The target is a DUF192 domain-containing protein from Thermaceae.

Target sequence: MARLKWLLIGMLSFLGAYGYFVAFQLQSRVPPGPKFPEGTLLVVTSERTLELVVEIADTPERWARGLMFRDSLPEDRGMVFLFPRTTDTGFWMKNTRIPLSIAFFDGEGVILRIMDMEPCLADPCPVYTPGVAYRGALEVNQGWFERHGVREGDYVSLVSVPPR

Starting binder sequence: MRNLPKSISPETLRRVQILIGLFIRLIAEAEDDEDREEYEDNAEEVLHFLEDAQDPNAPPQQRQMYIEFFEQVIEEYREELEEFVASQ

The two are predicted to dock like this:
Amino acid sequence: MARLKWLLIGMLSFLGAYGYFVAFQLQSRVPPGPKFPEGTLLVVTSERTLELVVEIADTPERWARGLMFRDSLPEDRGMVFLFPRTTDTGFWMKNTRIPLSIAFFDGEGVILRIMDMEPCLADPCPVYTPGVAYRGALEVNQGWFERHGVREGDYVSLVSVPPR
Amino acid sequence: MRNLPKSISPETLRRVQILIGLFIRLIAEAEDDEDREEYEDNAEEVLHFLEDAQDPNAPPQQRQMYIEFFEQVIEEYREELEEFVASQ
């Protein structure tokens, strides 16, 4: 909120009073966000194979939006983040209303680190850093991995959802 | 290989501010509700991501994603932006 005020003040010279008012109103709204393709993600443990219907975040806009502003996530759904290069930076829960768990995985789908993340609706938001390099991440309702016996060393495999 | 940005550059900030100015004009000039709503949706998303891109706590990969999104939108509206700047 404090940063919003400074952004809009800095824009006064470009916008005039009308533009400032419009920008303020728009920034106070929940943006509609991108559309996410869906797929089936298999989560494979030593004991079982689990299926999730996942939304796929594979572009800058989709990565940036993630699960922001969602009021709920069904138990059998999640979001998978796919990056074109290996990275080691963290995730944050800014504008995320629901508790999540995240599994970071490598280019072969092997889960390297699992963390719980808490909702954050007011700055500052903590950054959750996995401490390992990864190629993707799976976000699910908090506790999902524990409830289903999913551990580091298990793996994920994304399969296509055929068109109907 | 690119270094991940620790802050948004003044040049990028200026380019995005101009883009927002364009959307505000397009909203004001829109003759049908479908076009106005599209411009409003774009402006909303750009404003939200710009706020987040300026957060010094933003993960560098996240900030890079915002910058890439801005560049995509700027290219999509390149002709409109050139015309807008020329009219100022």
């Amino acid at each position: 909120m404090a940063r919003l005020k400074w952004l809009l003040i800095g824009m006064l010279s470009f916008l005039g009073a009308y533009g400032y008012f419009v920008a303020f109103q728009l920034q106070s709204r929940v943006p509609p966000g991108p559309k996410f393709p869906e797929g089936t993600l298999l989560v494979v443990t030593s004991e079982r194979t689990l299926e999730l219907v996942v939304e796929i975040a594979d572009t800058p806009e989709r990565w940036a939006r993630g699960l922001m502003f969602r009021d709920s996530l069904p138990e059998d759904r999640g979001m998978v983040f796919l990056f074109p290069r290996t990275t080691d930076t963290g995730f944050w829960m800014k504008n995320t209303r629901i508790p999540l768990s995240i599994a970071f995985f490598d280019g072969e789908g092997v889960i390297l680190r699992i963390m719980d993340m808490e909702p954050c609706l007011a700055d500052p938001c903590p950054v959750y850093t996995p401490g390992v390099a990864y190629r993707g991440a799976l976000e699910v309702n908090q506790g999902w991995f524990e409830r289903h016996g999913v551990r580091e060393g298990d793996y994920v495999s994304l399969v296509s959802v055929p068109p109907r | 290989m690119r270094n991940l940005p620790k802050s948004i550059s003044p040049e990028t900030l200026r380019r995005v501010q101009i883009l927002i100015g364009l959307f505000i004009r397009l909203i004001a000039e829109a003759e049908d509700d479908e076009d106005r709503e599209e411009y409003e949706d774009n402006a909303e998303e750009v404003l939200h991501f710009l706020e987040d891109a300026q957060d010094p706590n933003a993960p560098p990969q996240q900030r890079q994603m915002y910058i890439e999104f801005f560049e995509q939108v700027i290219e999509e509206y390149r002709e409109e932006l050139e015309e807008f700047v020329a009219s100022q």

Every structure and binding outcome described here is a computational prediction, not a measurement.

Problem: What does E45D, a shorter acid in the binder's second helix, do?

Solution: It ranks lower than the start and is dropped. E45 rests against target E61, close to a like charge. Aspartate keeps that charge with less reach, but the variant cannot be placed reliably on the target, so the cause is unclear.

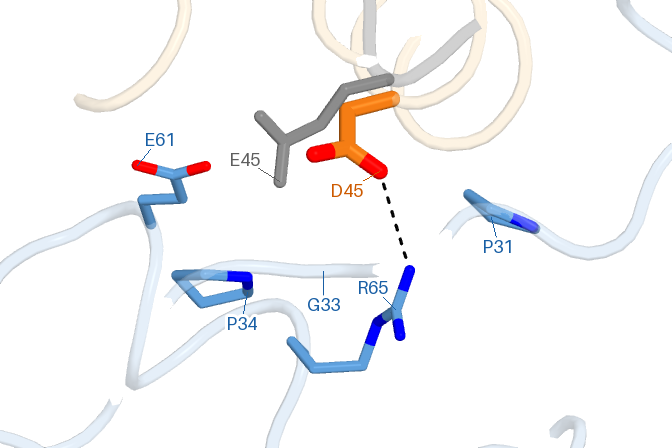
E45D near target P31, E61 and R65, with the old side chain gray, the new one orange and target residues blue. These views use one predicted model apiece and draw its polar contacts as dashes; the text goes by what most predictions agree on, which may be fewer bonds.

Problem: How does N57L fare in the loop after the binder's second helix?

Solution: It is predicted to be damaging, so N57 stays. Asparagine hydrogen-bonds to the backbone of target C125, which a leucine side chain cannot do. That may contribute, though the variant's binding geometry is uncertain.

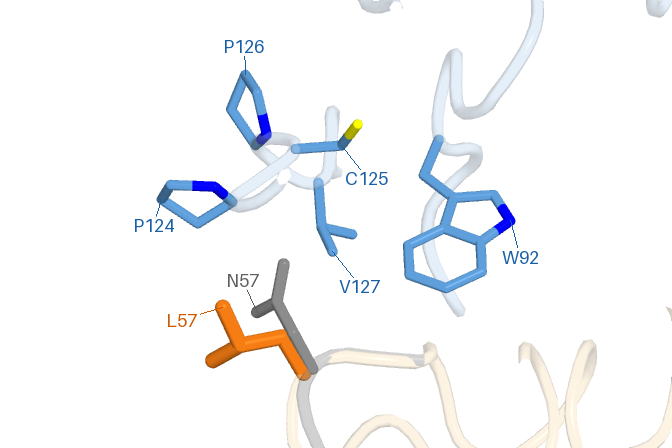
N57L beside target W92, C125 and V127.

Problem: What happens with E51D in the second helix?

Solution: It is predicted to be tolerated, with no gain, and is not kept. Aspartate still touches target L4 and adds hydrogen bonds involving the backbone at target R3 and L4, plus a salt bridge to R3. Elsewhere, binder Q17 loses target F14. Extra polar contacts need not improve a design.

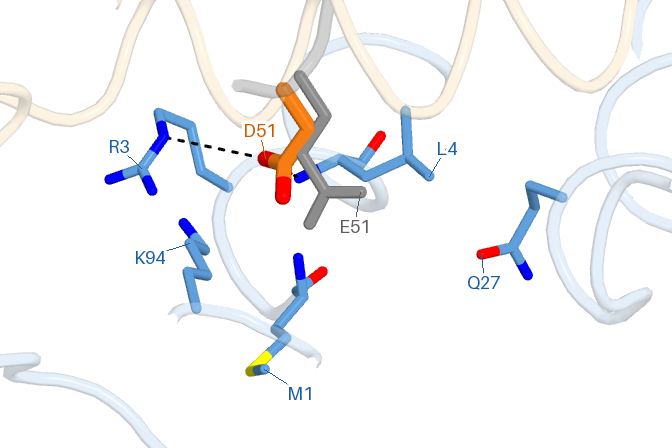
E51D with target M1, R3 and L4.

Problem: What about M65W, a large aromatic in the third helix?

Solution: This variant ranks higher and becomes the working design. Methionine lies against target W63 and F83; tryptophan keeps both and also reaches target A64. Its broad ring probably covers this hydrophobic patch more fully, outweighing the contact lost between binder I24 and target Y18.

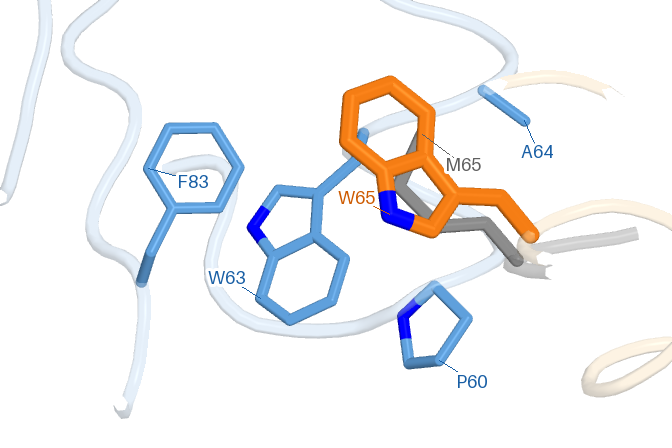
M65W among target P60, W63, A64 and F83.

Problem: How does the binder's loop respond to A58K?

Solution: The mutation is predicted to be severely damaging and is discarded. The small alanine sits against target W92. A long, charged lysine may not fit there, although the variant yields no dependable structure of the complex to confirm it.

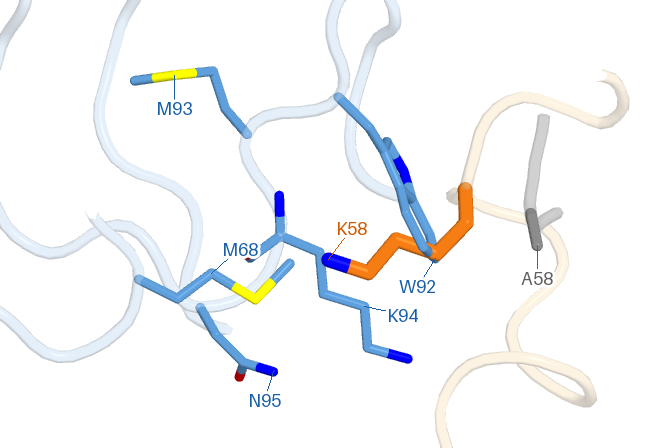
A58K overlaid on the earlier design's pose, near target M68, W92 and K94.

Problem: What follows from Q62A in the third helix?

Solution: The variant ranks far lower, so Q62 remains. Glutamine hydrogen-bonds to the backbone of target A64 and leans on target W92. A methyl group is unlikely to replace either interaction, which may be why the binder no longer settles into a clear position.

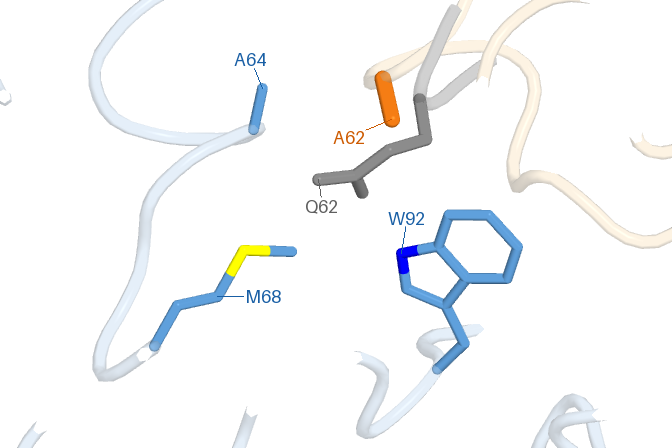
Q62A with target A64, M68 and W92.

Problem: Does D52E, a longer acid in the second helix, make a difference?

Solution: It is predicted to destabilize the complex and is set aside. Aspartate forms a salt bridge with target K94. Glutamate still touches K94 but trades the bridge for a hydrogen bond to target N95. The shorter acid seems to position its charge better, and new contacts from binder I24 to target Y18 and binder L47 to target M11 do not compensate.

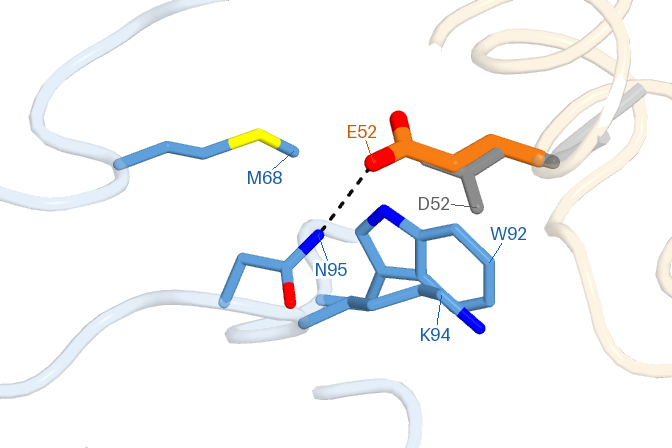
D52E near target W92, K94 and N95.

Problem: Where does H48D, also in the second helix, rank?

Solution: It ranks lower, and the working design keeps H48. Histidine hydrogen-bonds to the backbone of target Q27 and R29 while resting on target P31. Aspartate lacks the ring and cannot donate side-chain hydrogen bonds, a plausible explanation, though its own contacts are too uncertain to read.

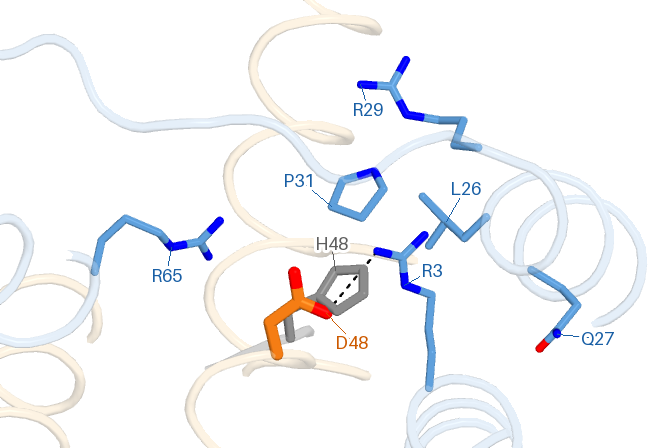
H48D beside target Q27, R29 and P31.

Problem: What does an aromatic ring in the loop, A58Y, do?

Solution: It is predicted to destabilize the complex greatly and is rejected. Tyrosine might in principle stack on target W92, where alanine sits, but no convincing arrangement emerges. Since lysine also fares badly, size looks like the shared difficulty.

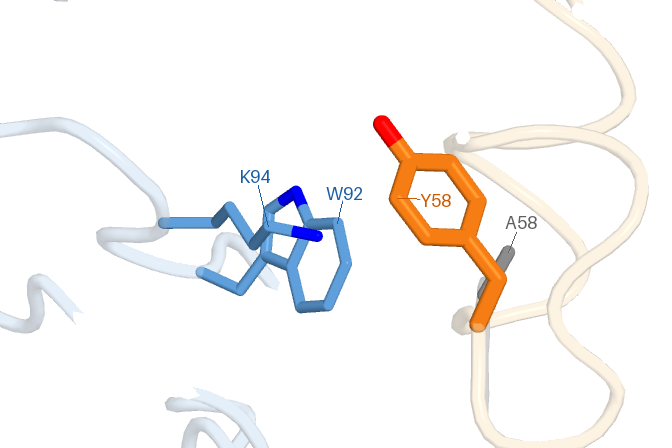
A58Y with target W92 and K94.

Problem: What comes of E44V, swapping an acid for a nonpolar residue in the second helix?

Solution: The mutation is predicted to be advantageous and joins M65W in the working design. Valine gives up the salt bridge to target R29 but keeps the packing against target L26, R29 and P31. Binder E45 also gains a hydrogen bond to the backbone of target G33. Leucine, proline and the arginine's hydrocarbon stem offer a largely nonpolar surface, which may suit valine better.

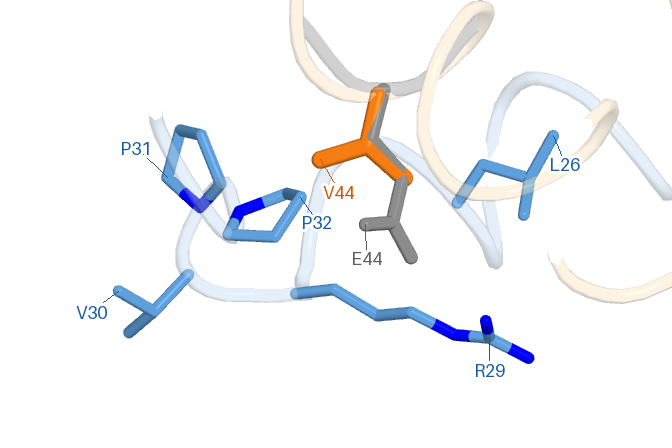
E44V among target L26, R29 and P31.

Problem: How does a charge reversal next door, E45R, compare?

Solution: It ranks about the same and is not adopted. E45 now forms a salt bridge with target R65, despite the nearby negative charge of target E61. Arginine pairs with E61 instead, moves the backbone hydrogen bond from target G33 to P32, and touches that proline. Binder F49 meanwhile loses target A64. The exchanges appear to cancel out.

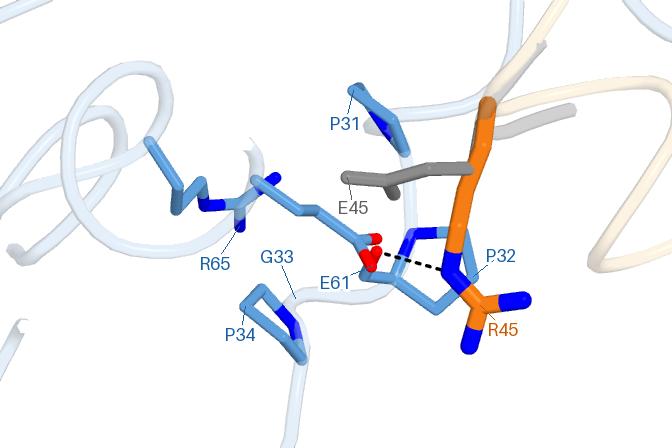
E45R near target P32, G33, E61 and R65.

Problem: And what about E45Y at the same position?

Solution: This one is predicted to be damaging, so E45 stays. Tyrosine lies against target P31 and P32 but forfeits the bond to G33 and the bridge to R65. Taken with aspartate and arginine, this suggests that the position prefers both length and a charge, of either sign.

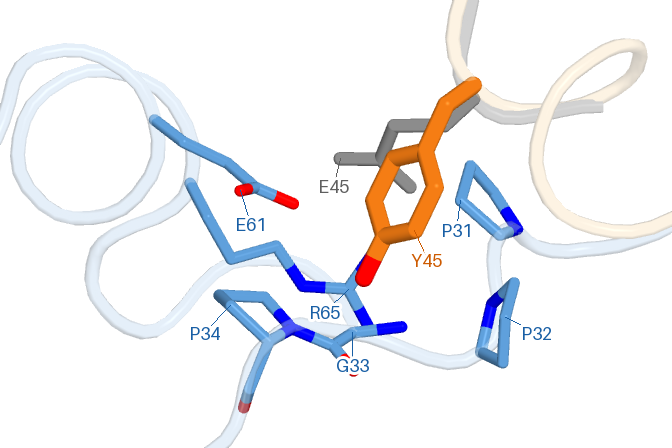
E45Y near target P31, P32, G33 and R65.

Problem: What is the effect of L47M in the second helix?

Solution: The ranking is essentially unchanged, and L47 is retained. Leucine only grazes target L4, L8, A23, L26 and Q27 in the working design, whereas methionine settles against A23 and Q27. Either hydrophobic side chain seems adequate.

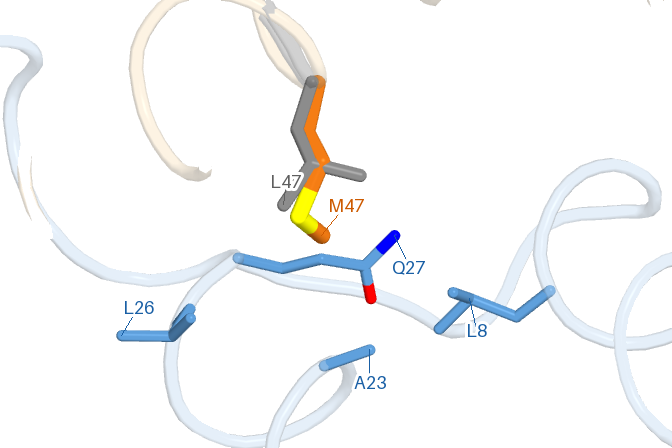
L47M with target L8, A23, L26 and Q27.

Problem: What if E51L removes a charge from that helix?

Solution: It is predicted to be tolerated without benefit and is not carried forward. Leucine loses glutamate's hydrogen bond to the backbone of target M1, keeps target L4 and adds target L7, while binder I18 picks up target F14. As with E51D, the contacts shift to little effect, suggesting a permissive position.

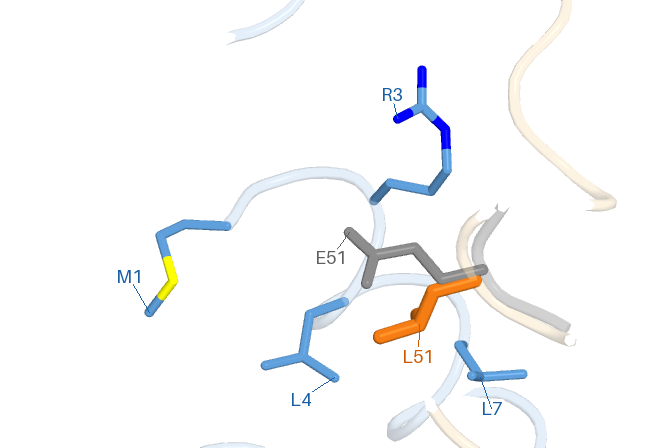
E51L beside target M1, L4 and L7.

Problem: How does Y66I, a smaller branched residue in the third helix, fare?

Solution: It is predicted to stabilize the complex greatly, and the working design becomes E44V+M65W+Y66I. Tyrosine presses against target A64, which isoleucine hardly reaches, so the residue's own contacts do not explain the gain. Nearby, binder Q62 gains packing against target A64, and binder D52 against target W92. Removing the ring may let these neighbors seat better. The gain comes even though binder N57 loses its bond to target C125 and binder E51 approaches the like charge of target D123.

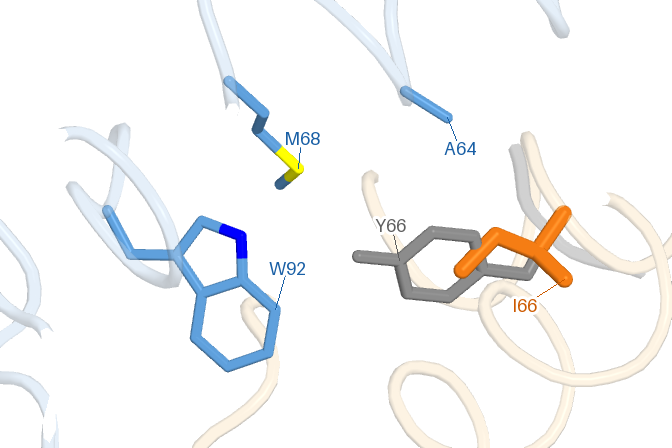
Y66I with target A64, M68 and W92.

Problem: What does the polar mutation L47Q do in the second helix?

Solution: The variant ranks lower and is dropped. Leucine here contacts target A23 and Q27, while glutamine meets target L4 instead. Binder E45 and H48 lose their hydrogen bonds to the backbone of target G33 and Q27, respectively. Binder I24 gains target A23 and binder E51 moves clear of target D123, apparently too little to compensate. With methionine tolerated, the position seems to favor a nonpolar residue.

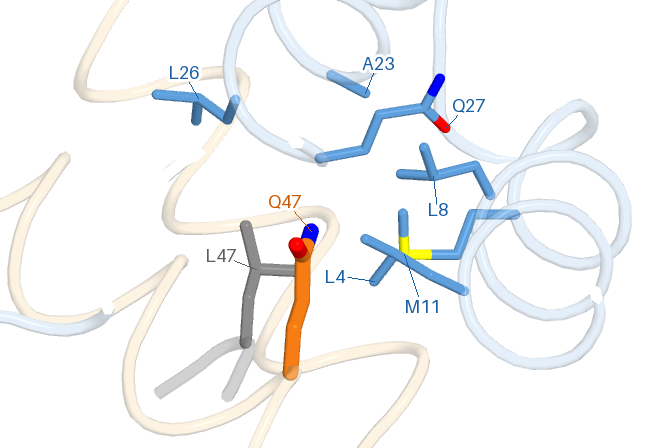
L47Q among target L4, A23 and Q27.

The best design overall is E44V+M65W+Y66I, which ranks far higher than the start and has a confidently predicted interface.

Its sequence: MRNLPKSISPETLRRVQILIGLFIRLIAEAEDDEDREEYEDNAVEVLHFLEDAQDPNAPPQQRQWIIEFFEQVIEEYREELEEFVASQ

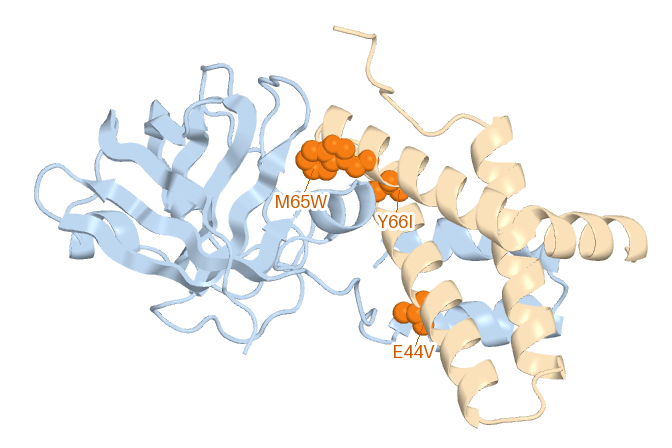
The whole final complex, with the target pale blue, the binder pale orange and the side chains changed by E44V+M65W+Y66I as orange spheres.

The predictions favor a binder that engages this target through its second and third helices and the loop between them. Nonpolar residues work best when sized to their sites: tryptophan at binder position 65 against target W63, A64 and F83, valine at 44 against target L26, R29 and P31, and leucine or methionine at 47 near target A23 and Q27. At binder position 66, isoleucine is much preferred to tyrosine.

Around target W92, the predictions favor a small alanine at binder position 58, a glutamine at 62 that reaches the backbone of target A64, and a short aspartate at 52 paired with target K94. Binder H48 supplies hydrogen bonds to the target backbone, position 45 suits a long charged side chain, and position 51 is forgiving. The predictions weigh most heavily against bulk at binder position 58 and alanine at 62, and they also disfavor E45D, E45Y, L47Q, H48D, D52E and N57L.